Researcher: A phenylalanine stands out on the helical face of this target, a TPR repeat protein from Ignavibacterium, and three side chains of our 76-residue minibinder gather around it.

The target sequence is: MQALNGLKEFSLNDPAQKRKLAEFYNYKGVEQADEGNLMEALNYFNKALQIDPMCKEALFNRATIKADLGEFEEARKDFYKIGKINLQEKSDNPIQSFITNQTPKINFF

The starting binder is: DGFDREAIIEIASSFSPATLAILLERFRSLAEAYAKTKGDSPSARRANELFREIDETSDLKEALALEFEAVAIPAE

The two are predicted to dock like this:
């Protein structure tokens, strides 16, 4: 994905592009999960969260996989972080609490 | 902070009906299995309260969020 590398370089200089790059890695994680490649999916979600720790979609998807693997305490930590992010976003920008779809969201399992 | 049911409902609003159906079935099974590991405990009683709420709601996105909440109950 050569376009991804270009976006990654651009994202380091622009927070909005950084968010789009994290959303792209989240999408790649969903693709891997839909194919049954759960470890690869986790790697992509971790990448998304390294770029944007506030990416609720990646937290949700990672929590879903962790729960499916029986890692319930780790899944709980990811779910709780979503709630913490929502409180902050509602304080700053209430309209932003909705996930809008520019790429496929979770088509998990 | 704790589990944010509304945030999960918002995420689930983007799911296709097929995705909702798959997740609902799978996570009900996971939540029930997890609840059984808790024996007769406050965590097990909390899980059973959530299962009753799931059975009472007709909103599939709410039902899914409740299933995820049941999976997220802390270990005792």
């Amino acid at each position: 994905m050569q376009a991804l590398n270009g976006l990654k370089e651009f994202s380091l200089n622009d927070p909005a592009q950084k968010r789009k790059l994290a959303e792209f890695y989240n999408y790649k994680g969903v693709e891997q999960a839909d194919e049954g490649n759960l470890m690869e999916a986790l790697n992509y979600f971790n990448k998304a969260l390294q770029i944007d720790p506030m990416c609720k979609e990646a937290l949700f998807n990672r929590a879903t996989i962790k729960a499916d693997l029986g890692e319930f305490e780790e899944a709980r930590k990811d779910f709780y972080k979503i709630g913490k992010i929502n409180l902050q976003e509602k304080s700053d920008n209430p309209i932003q609490s909705f996930i809008t779809n520019q790429t496929p969201k979770i088509n998990f399992f | 902070d704790g589990f944010d049911r509304e945030a999960i409902i918002e995420i689930a609003s983007s799911f296709s009906p097929a995705t909702l159906a798959i997740l609902l079935e799978r996570f009900r099974s996971l939540a029930e299995a997890y609840a059984k590991t808790k024996g007769d405990s406050p965590s097990a009683r909390r899980a059973n309260e959530l299962f009753r709420e799931i059975d009472e709601t007709s909103d599939l996105k709410e039902a899914l969020a409740l299933e995820f909440e049941a999976v997220a109950i802390p270990a005792e």

How should I read the comparisons between variants?

Modeller: The structures and outcomes all come from computational prediction, not from an assay. Each step makes one or more substitutions in the parent, the best binder so far, and is ranked against it. Your phenylalanine is target F60, initially contacted by binder I8, I11, F15 and, from a more distant stretch of the chain, a fourth side chain, F68.

Researcher: Does F15R strengthen binding to the target?

Modeller: Yes, predicted binding is far stronger. In the loop after helix 1, binder F15 rests against target F60. Arginine keeps that contact and adds a hydrogen bond to target N61, so its long stem and polar tip seem to suit this mixed surface. The binder also shifts, gaining and losing other contacts, so the new bond may be only part of the reason. F15R is carried forward.

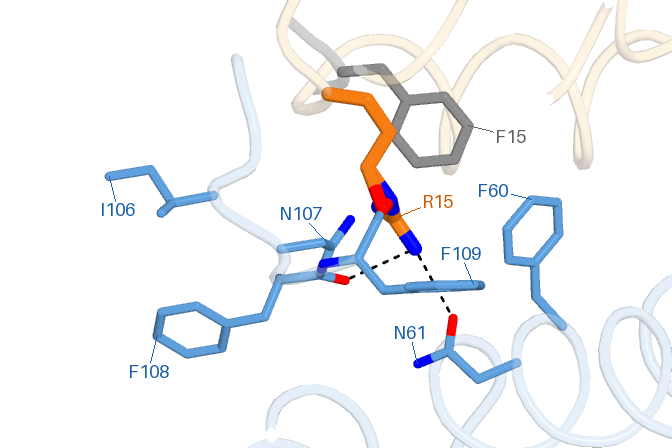
F15R near target F60 and N61, with the old side chain gray, the new one orange and target residues blue. In every panel, a dashed line is a polar contact in that particular model; the text follows the consensus of the predictions, so the two can differ.

Researcher: What's the verdict on S43Q?

Modeller: Neutral, with predicted binding about unchanged. Binder position 43 lies in helix 3, where neither serine nor glutamine keeps contact with the target. Elsewhere, binder I11 picks up target E57, to no evident benefit. The parent stays.

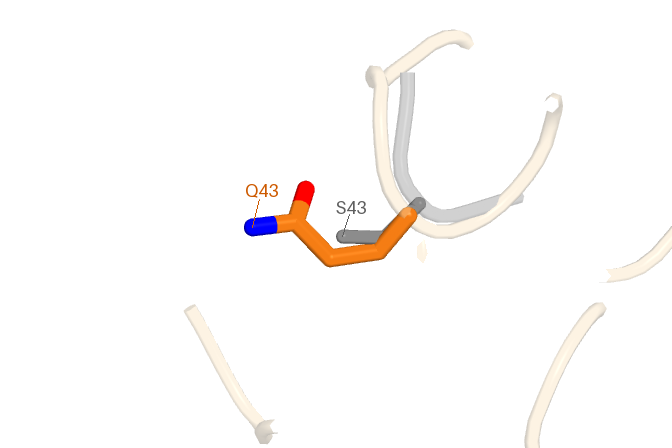
S43Q, with no target residue close enough to draw.

Researcher: Would ordering I11E give me a better binder than I have now?

Modeller: No, it is predicted to be far worse. Binder I11, in helix 1, lies against target K56, F60 and I82. With glutamate there, the binder has no reliable placement. The likely problem is putting a charge against the two hydrophobic residues, a cost the nearby lysine apparently cannot repay.

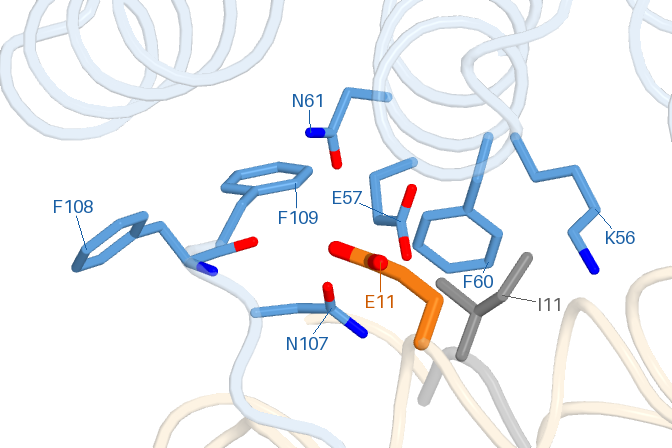
I11E laid onto the parent's pose, near target K56, E57 and F60.

Researcher: Is L23R worth synthesizing if my goal is tighter binding?

Modeller: No, it is expected to bind far worse. Binder L23, in helix 2, has no lasting contact with the target, yet arginine leaves the docking uncertain. No lost leucine contact explains that, though a long, charged side chain may be hard to accommodate here.

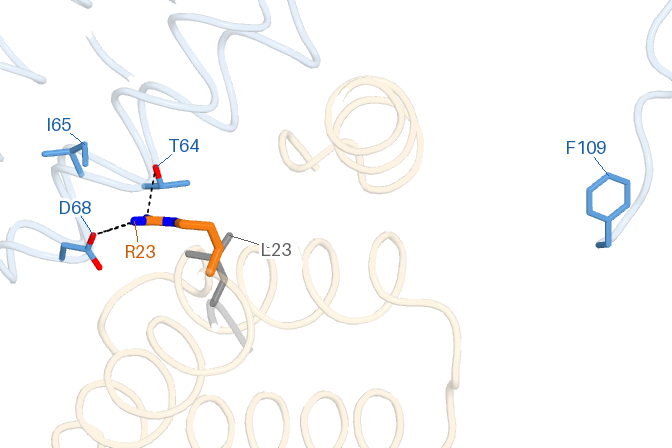
L23R near target T64, I65 and D68.

Researcher: Is A75R likely to make the binder stickier toward the target?

Modeller: No, it is predicted to be less sticky. Binder A75, in the tail, hydrogen-bonds through its backbone to target E73, whereas arginine only grazes that glutamate. Opposite charges look attractive on paper, but here a backbone bond disappears and no salt bridge replaces it.

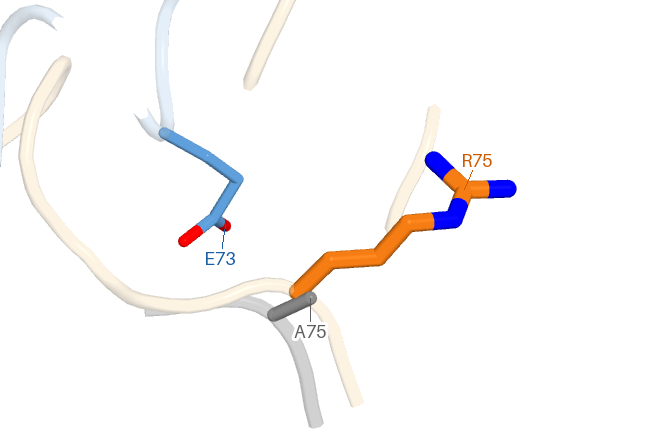
A75R beside target E73.

Researcher: Does D4H strengthen binding?

Modeller: No, modelled binding gets far weaker. In the parent's opening loop, D4 sits against target G83 and hydrogen-bonds to target N86. With histidine, no dependable complex emerges. A short carboxylate can accept a hydrogen bond from asparagine at close quarters, and the larger ring may not reproduce that geometry.

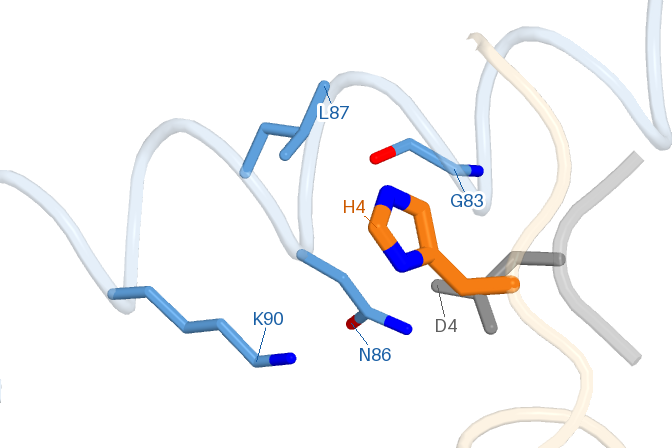
D4H near target G83, N86 and L87.

Researcher: What's the verdict on S14T?

Modeller: Unfavourable, with weaker predicted binding. Neither residue at this helix 1 position of the binder holds a contact with the target, so the contacts don't explain it. Threonine's branch close to the backbone might disturb the end of the helix.

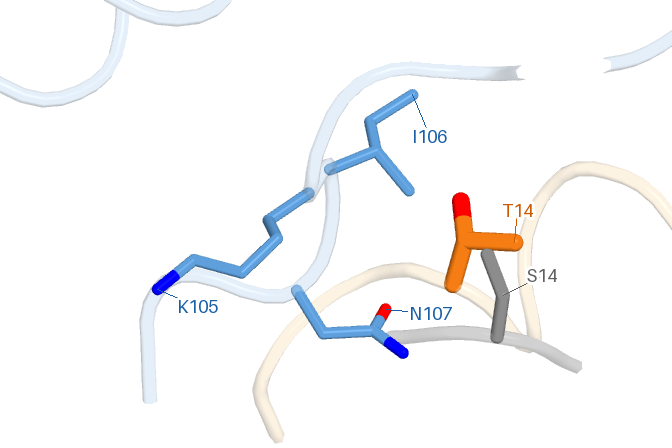
S14T near target K105, I106 and N107.

Researcher: Would ordering G2Y+I8E give me a better binder?

Modeller: No, a far worse one by prediction. Binder G2, in the opening loop, only brushes target Y80 and G83, while binder I8 in helix 1 nestles against target F60 and F79. The variant cannot be placed with confidence. A charge facing two aromatic rings is a plausible cause, but neither substitution is assessed alone.

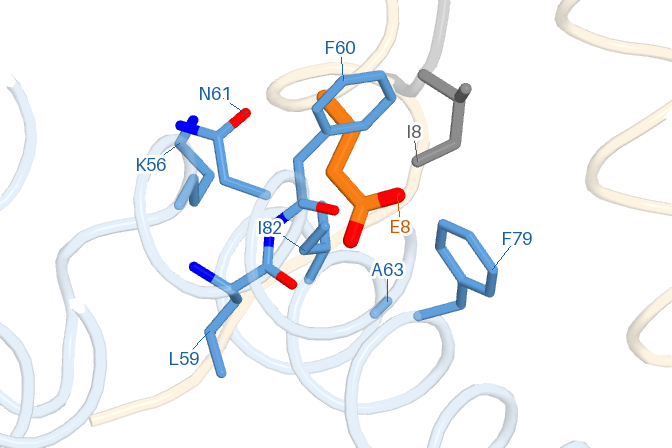
I8E laid onto the parent's pose, near target F60, F79 and I82.

Researcher: Is F27Q worth synthesizing for tighter binding?

Modeller: Probably not; computed binding looks unchanged. Binder F27, in helix 2, covers target T64, A67 and D68. Glutamine still lies against the last two and hydrogen-bonds to D68 and the T64 backbone, while the backbone of binder A72 gains a bond to target Y80. Polar bonds seem to compensate for the lost ring. The parent keeps F27.

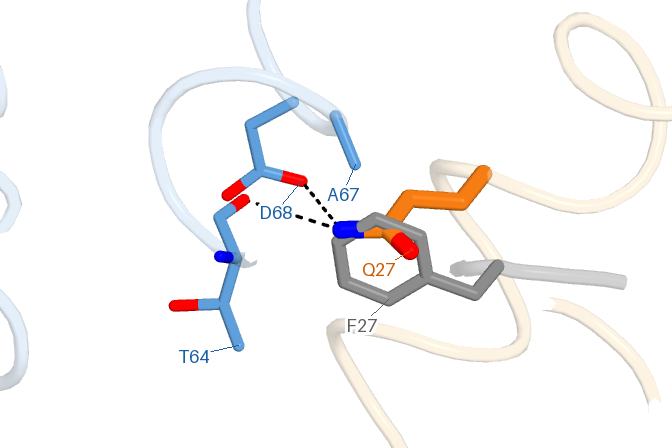
F27Q beside target T64, A67 and D68.

Researcher: Is I8Y likely to make the binder stickier?

Modeller: No, it is predicted to be far less sticky. Binder I8 fits against target F60 and F79, and tyrosine leaves no well-defined binding arrangement. Aromatic neighbours do not guarantee room for another ring. Together with the pair containing I8E, this suggests a preference for a compact hydrophobic side chain.

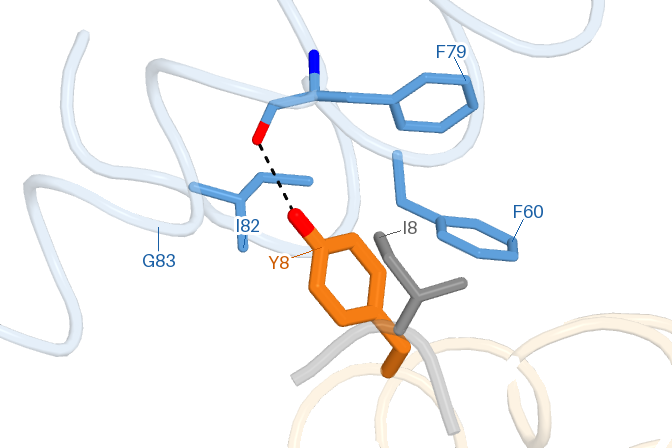
I8Y near target F60, F79 and I82.

Researcher: Does R15V strengthen binding?

Modeller: No, predicted binding gets far weaker. Binder R15 reaches target F60 and N61, but valine holds on to neither. The binder shifts, separating its F27 from target D68 and its F68 from target T64. Both phenylalanine and arginine reach the target from this loop, so valine is probably too short.

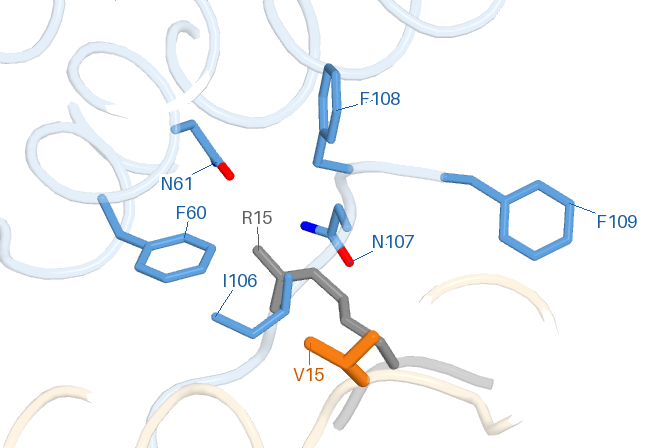
R15V near target F60 and N61.

Researcher: What's the verdict on E10R+L23Y?

Modeller: Favourable: predicted binding improves. Neither original residue has a stable target contact. Now binder R10 in helix 1 just brushes target N86, and binder Y23 in helix 2 rests on target T64. Binder R15 also gains contact with target V30 and a salt bridge to target D34. Binder I11 gains target E57, while binder F27 loses target D68. The tyrosine may fill space that leucine leaves open, but this step cannot divide the credit. Both substitutions join the parent.

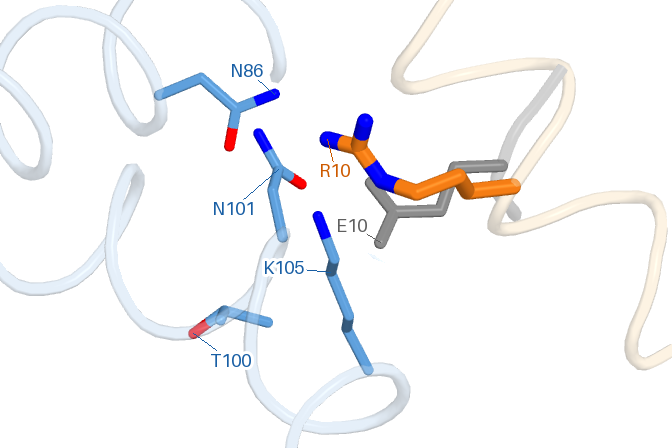
E10R near target N86, T100, N101 and K105.

Researcher: Would ordering R15Q+P74Y give me a better binder than that?

Modeller: No, the prediction is a far worse binder. The parent's R15 engages target V30, D34 and N61, and its tail residue P74 leans on target R76. The variant has no trustworthy docking. Glutamine lacks arginine's charge and reach, and tyrosine removes proline's backbone constraint, so either or both could be responsible.

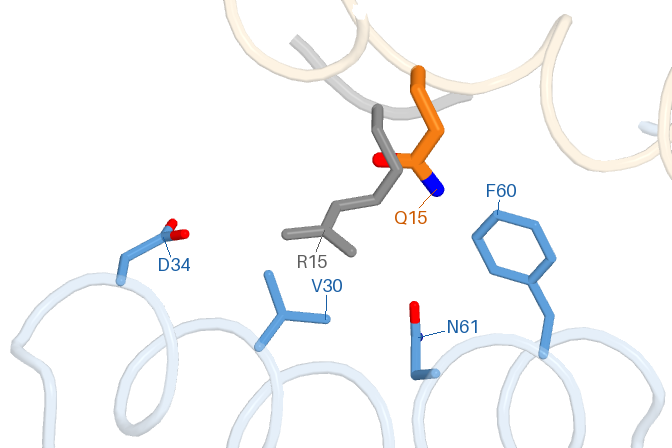
R15Q near target V30, D34, F60 and N61.

Researcher: Is A7L+P74D worth synthesizing for tighter binding?

Modeller: No, it is expected to bind far worse. Binder A7 in helix 1 lightly touches target I82 and N86, and binder P74 meets target R76. With both replaced, the binder's position becomes uncertain. Leucine may crowd the interface, or aspartate may loosen the tail. Both pairs that remove the proline fare badly, but neither isolates it.

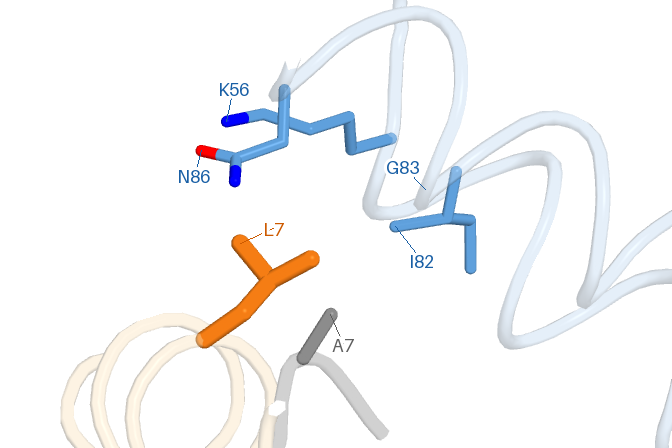
A7L near target K56, I82, G83 and N86.

Researcher: Is A12L likely to make the binder stickier?

Modeller: No, predicted binding is about unchanged. Alanine and leucine at this helix 1 position both contact target F60. Binder Y23 now reaches that ring too, but binder I11 loses target E57, and binder R15 loses target V30 and D34. The gains and losses may cancel, and the parent keeps A12.

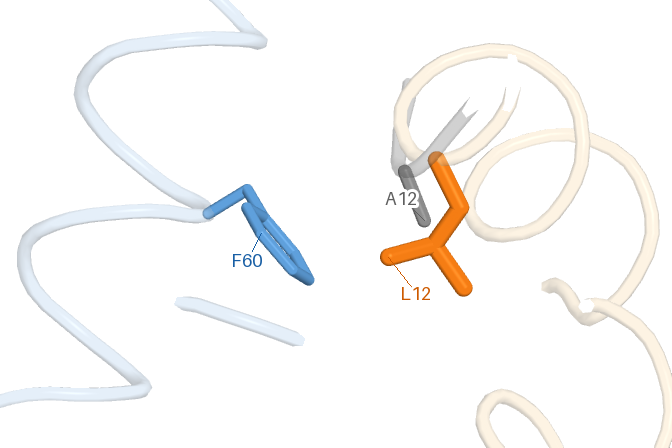
A12L beside target F60.

Researcher: Does G2M strengthen binding?

Modeller: No, modelled binding stays about the same. Binder G2 skims target Y80 and G83, whereas methionine reaches target L87. That hydrophobic pairing is reasonable, but it may be worth little on a potentially mobile chain end. It is not carried forward.

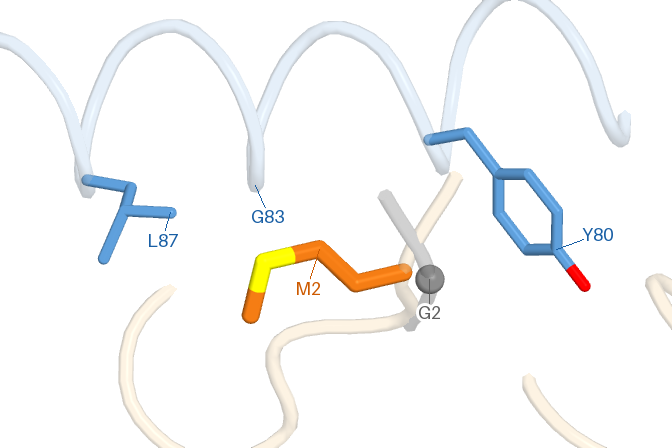
G2M near target Y80, G83 and L87.

Researcher: What's the verdict on V71I?

Modeller: Favourable, with better predicted binding. Binder V71 in helix 4 touches target F72. Isoleucine keeps that contact and extends to target A67, so the extra carbon probably fills a small hydrophobic gap. Binder F27 also regains target D68, and the backbone of binder A72 hydrogen-bonds to target Y80. This becomes the parent.

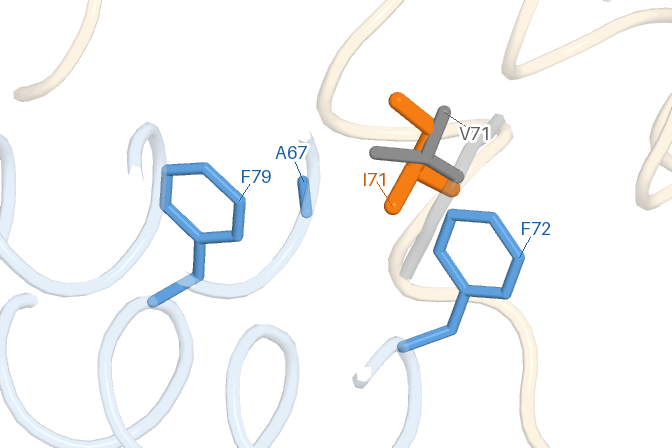
V71I near target A67, F72 and F79.

Researcher: Would ordering S43Q+E67A give me a better binder?

Modeller: No, an equivalent one is predicted. Binder positions 43 and 67, in helices 3 and 4, make no persistent target contact before or after. Binder I11 loses target E57, and binder R15 loses target V30 and the D34 salt bridge, which suggests those contacts are dispensable. The parent stays.

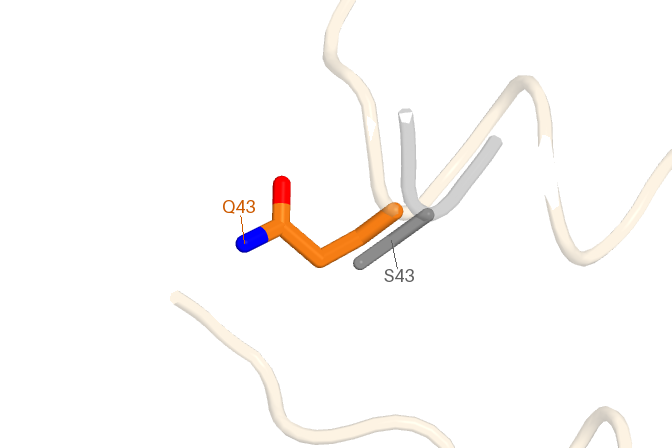
S43Q, with no target residue near enough to show.

Researcher: Is Y23L worth synthesizing if I want tighter binding?

Modeller: No, it is predicted to bind worse. Restoring leucine removes the contact between binder Y23 and target T64, and binder R15 loses target V30 and D34. Those two also disappear without penalty in other variants, so the tyrosine's own packing is the likelier explanation. This supports a contribution from L23Y in the earlier pair, while that of E10R remains unknown.

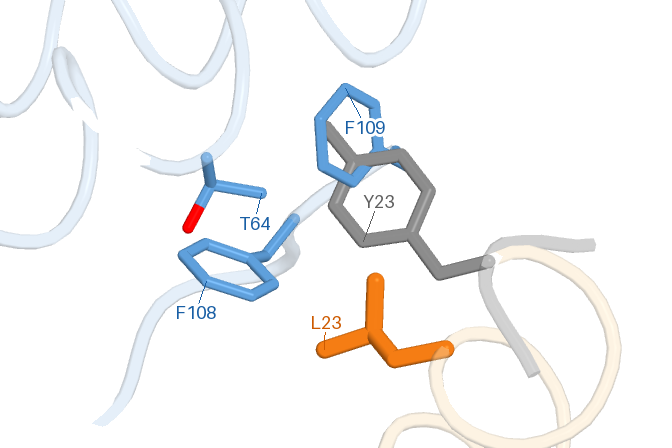
Y23L near target T64, F108 and F109.

Researcher: Which design ranks best overall?

Modeller: The one carrying E10R+F15R+L23Y+V71I. Its predicted binding is far better than the starting binder's, and its interface is modelled with confidence.

Its sequence is: DGFDREAIIRIASSRSPATLAIYLERFRSLAEAYAKTKGDSPSARRANELFREIDETSDLKEALALEFEAIAIPAE

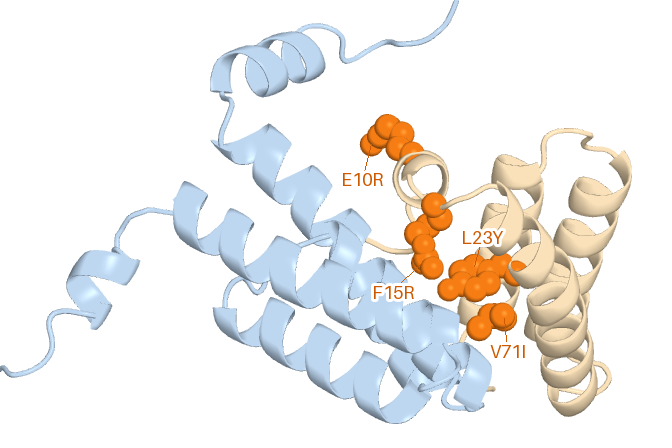
The whole final complex, with the target pale blue, the binder pale orange and the side chains that differ from the start as orange spheres.

Researcher: So what does this target want from a binder?

Modeller: The predictions favour a closely fitted hydrophobic centre over target F60, F79 and I82, supplied by binder I8, I11 and F68, with binder F3 alongside on target F79 and Y80. Around it, they favour arginine at binder position 15 for its reach and its hydrogen bond to target N61, tyrosine at 23 against target T64, and isoleucine at 71 spanning target A67 and F72.

They also favour keeping binder D4 for its bond to target N86, alanine over arginine at binder position 75 and, less certainly, binder P74 against target R76. Binder position 27 accepts either phenylalanine packing or glutamine hydrogen bonds. Binder R26 forms a salt bridge with target D68 and binder Y34 lies on target F72, but like the binder's F3 and F68 they are never varied, so their importance is inferred from contacts alone.

The predictions argue against glutamate in the hydrophobic centre, a large ring at binder position 8, threonine at 14, a short side chain at 15 and arginine at 23. They show no gain from the substitutions at binder positions 43 and 67, which do not engage the target. What they favour is keeping the centre intact and extending the side chains around it to meet nearby target residues with matching chemistry.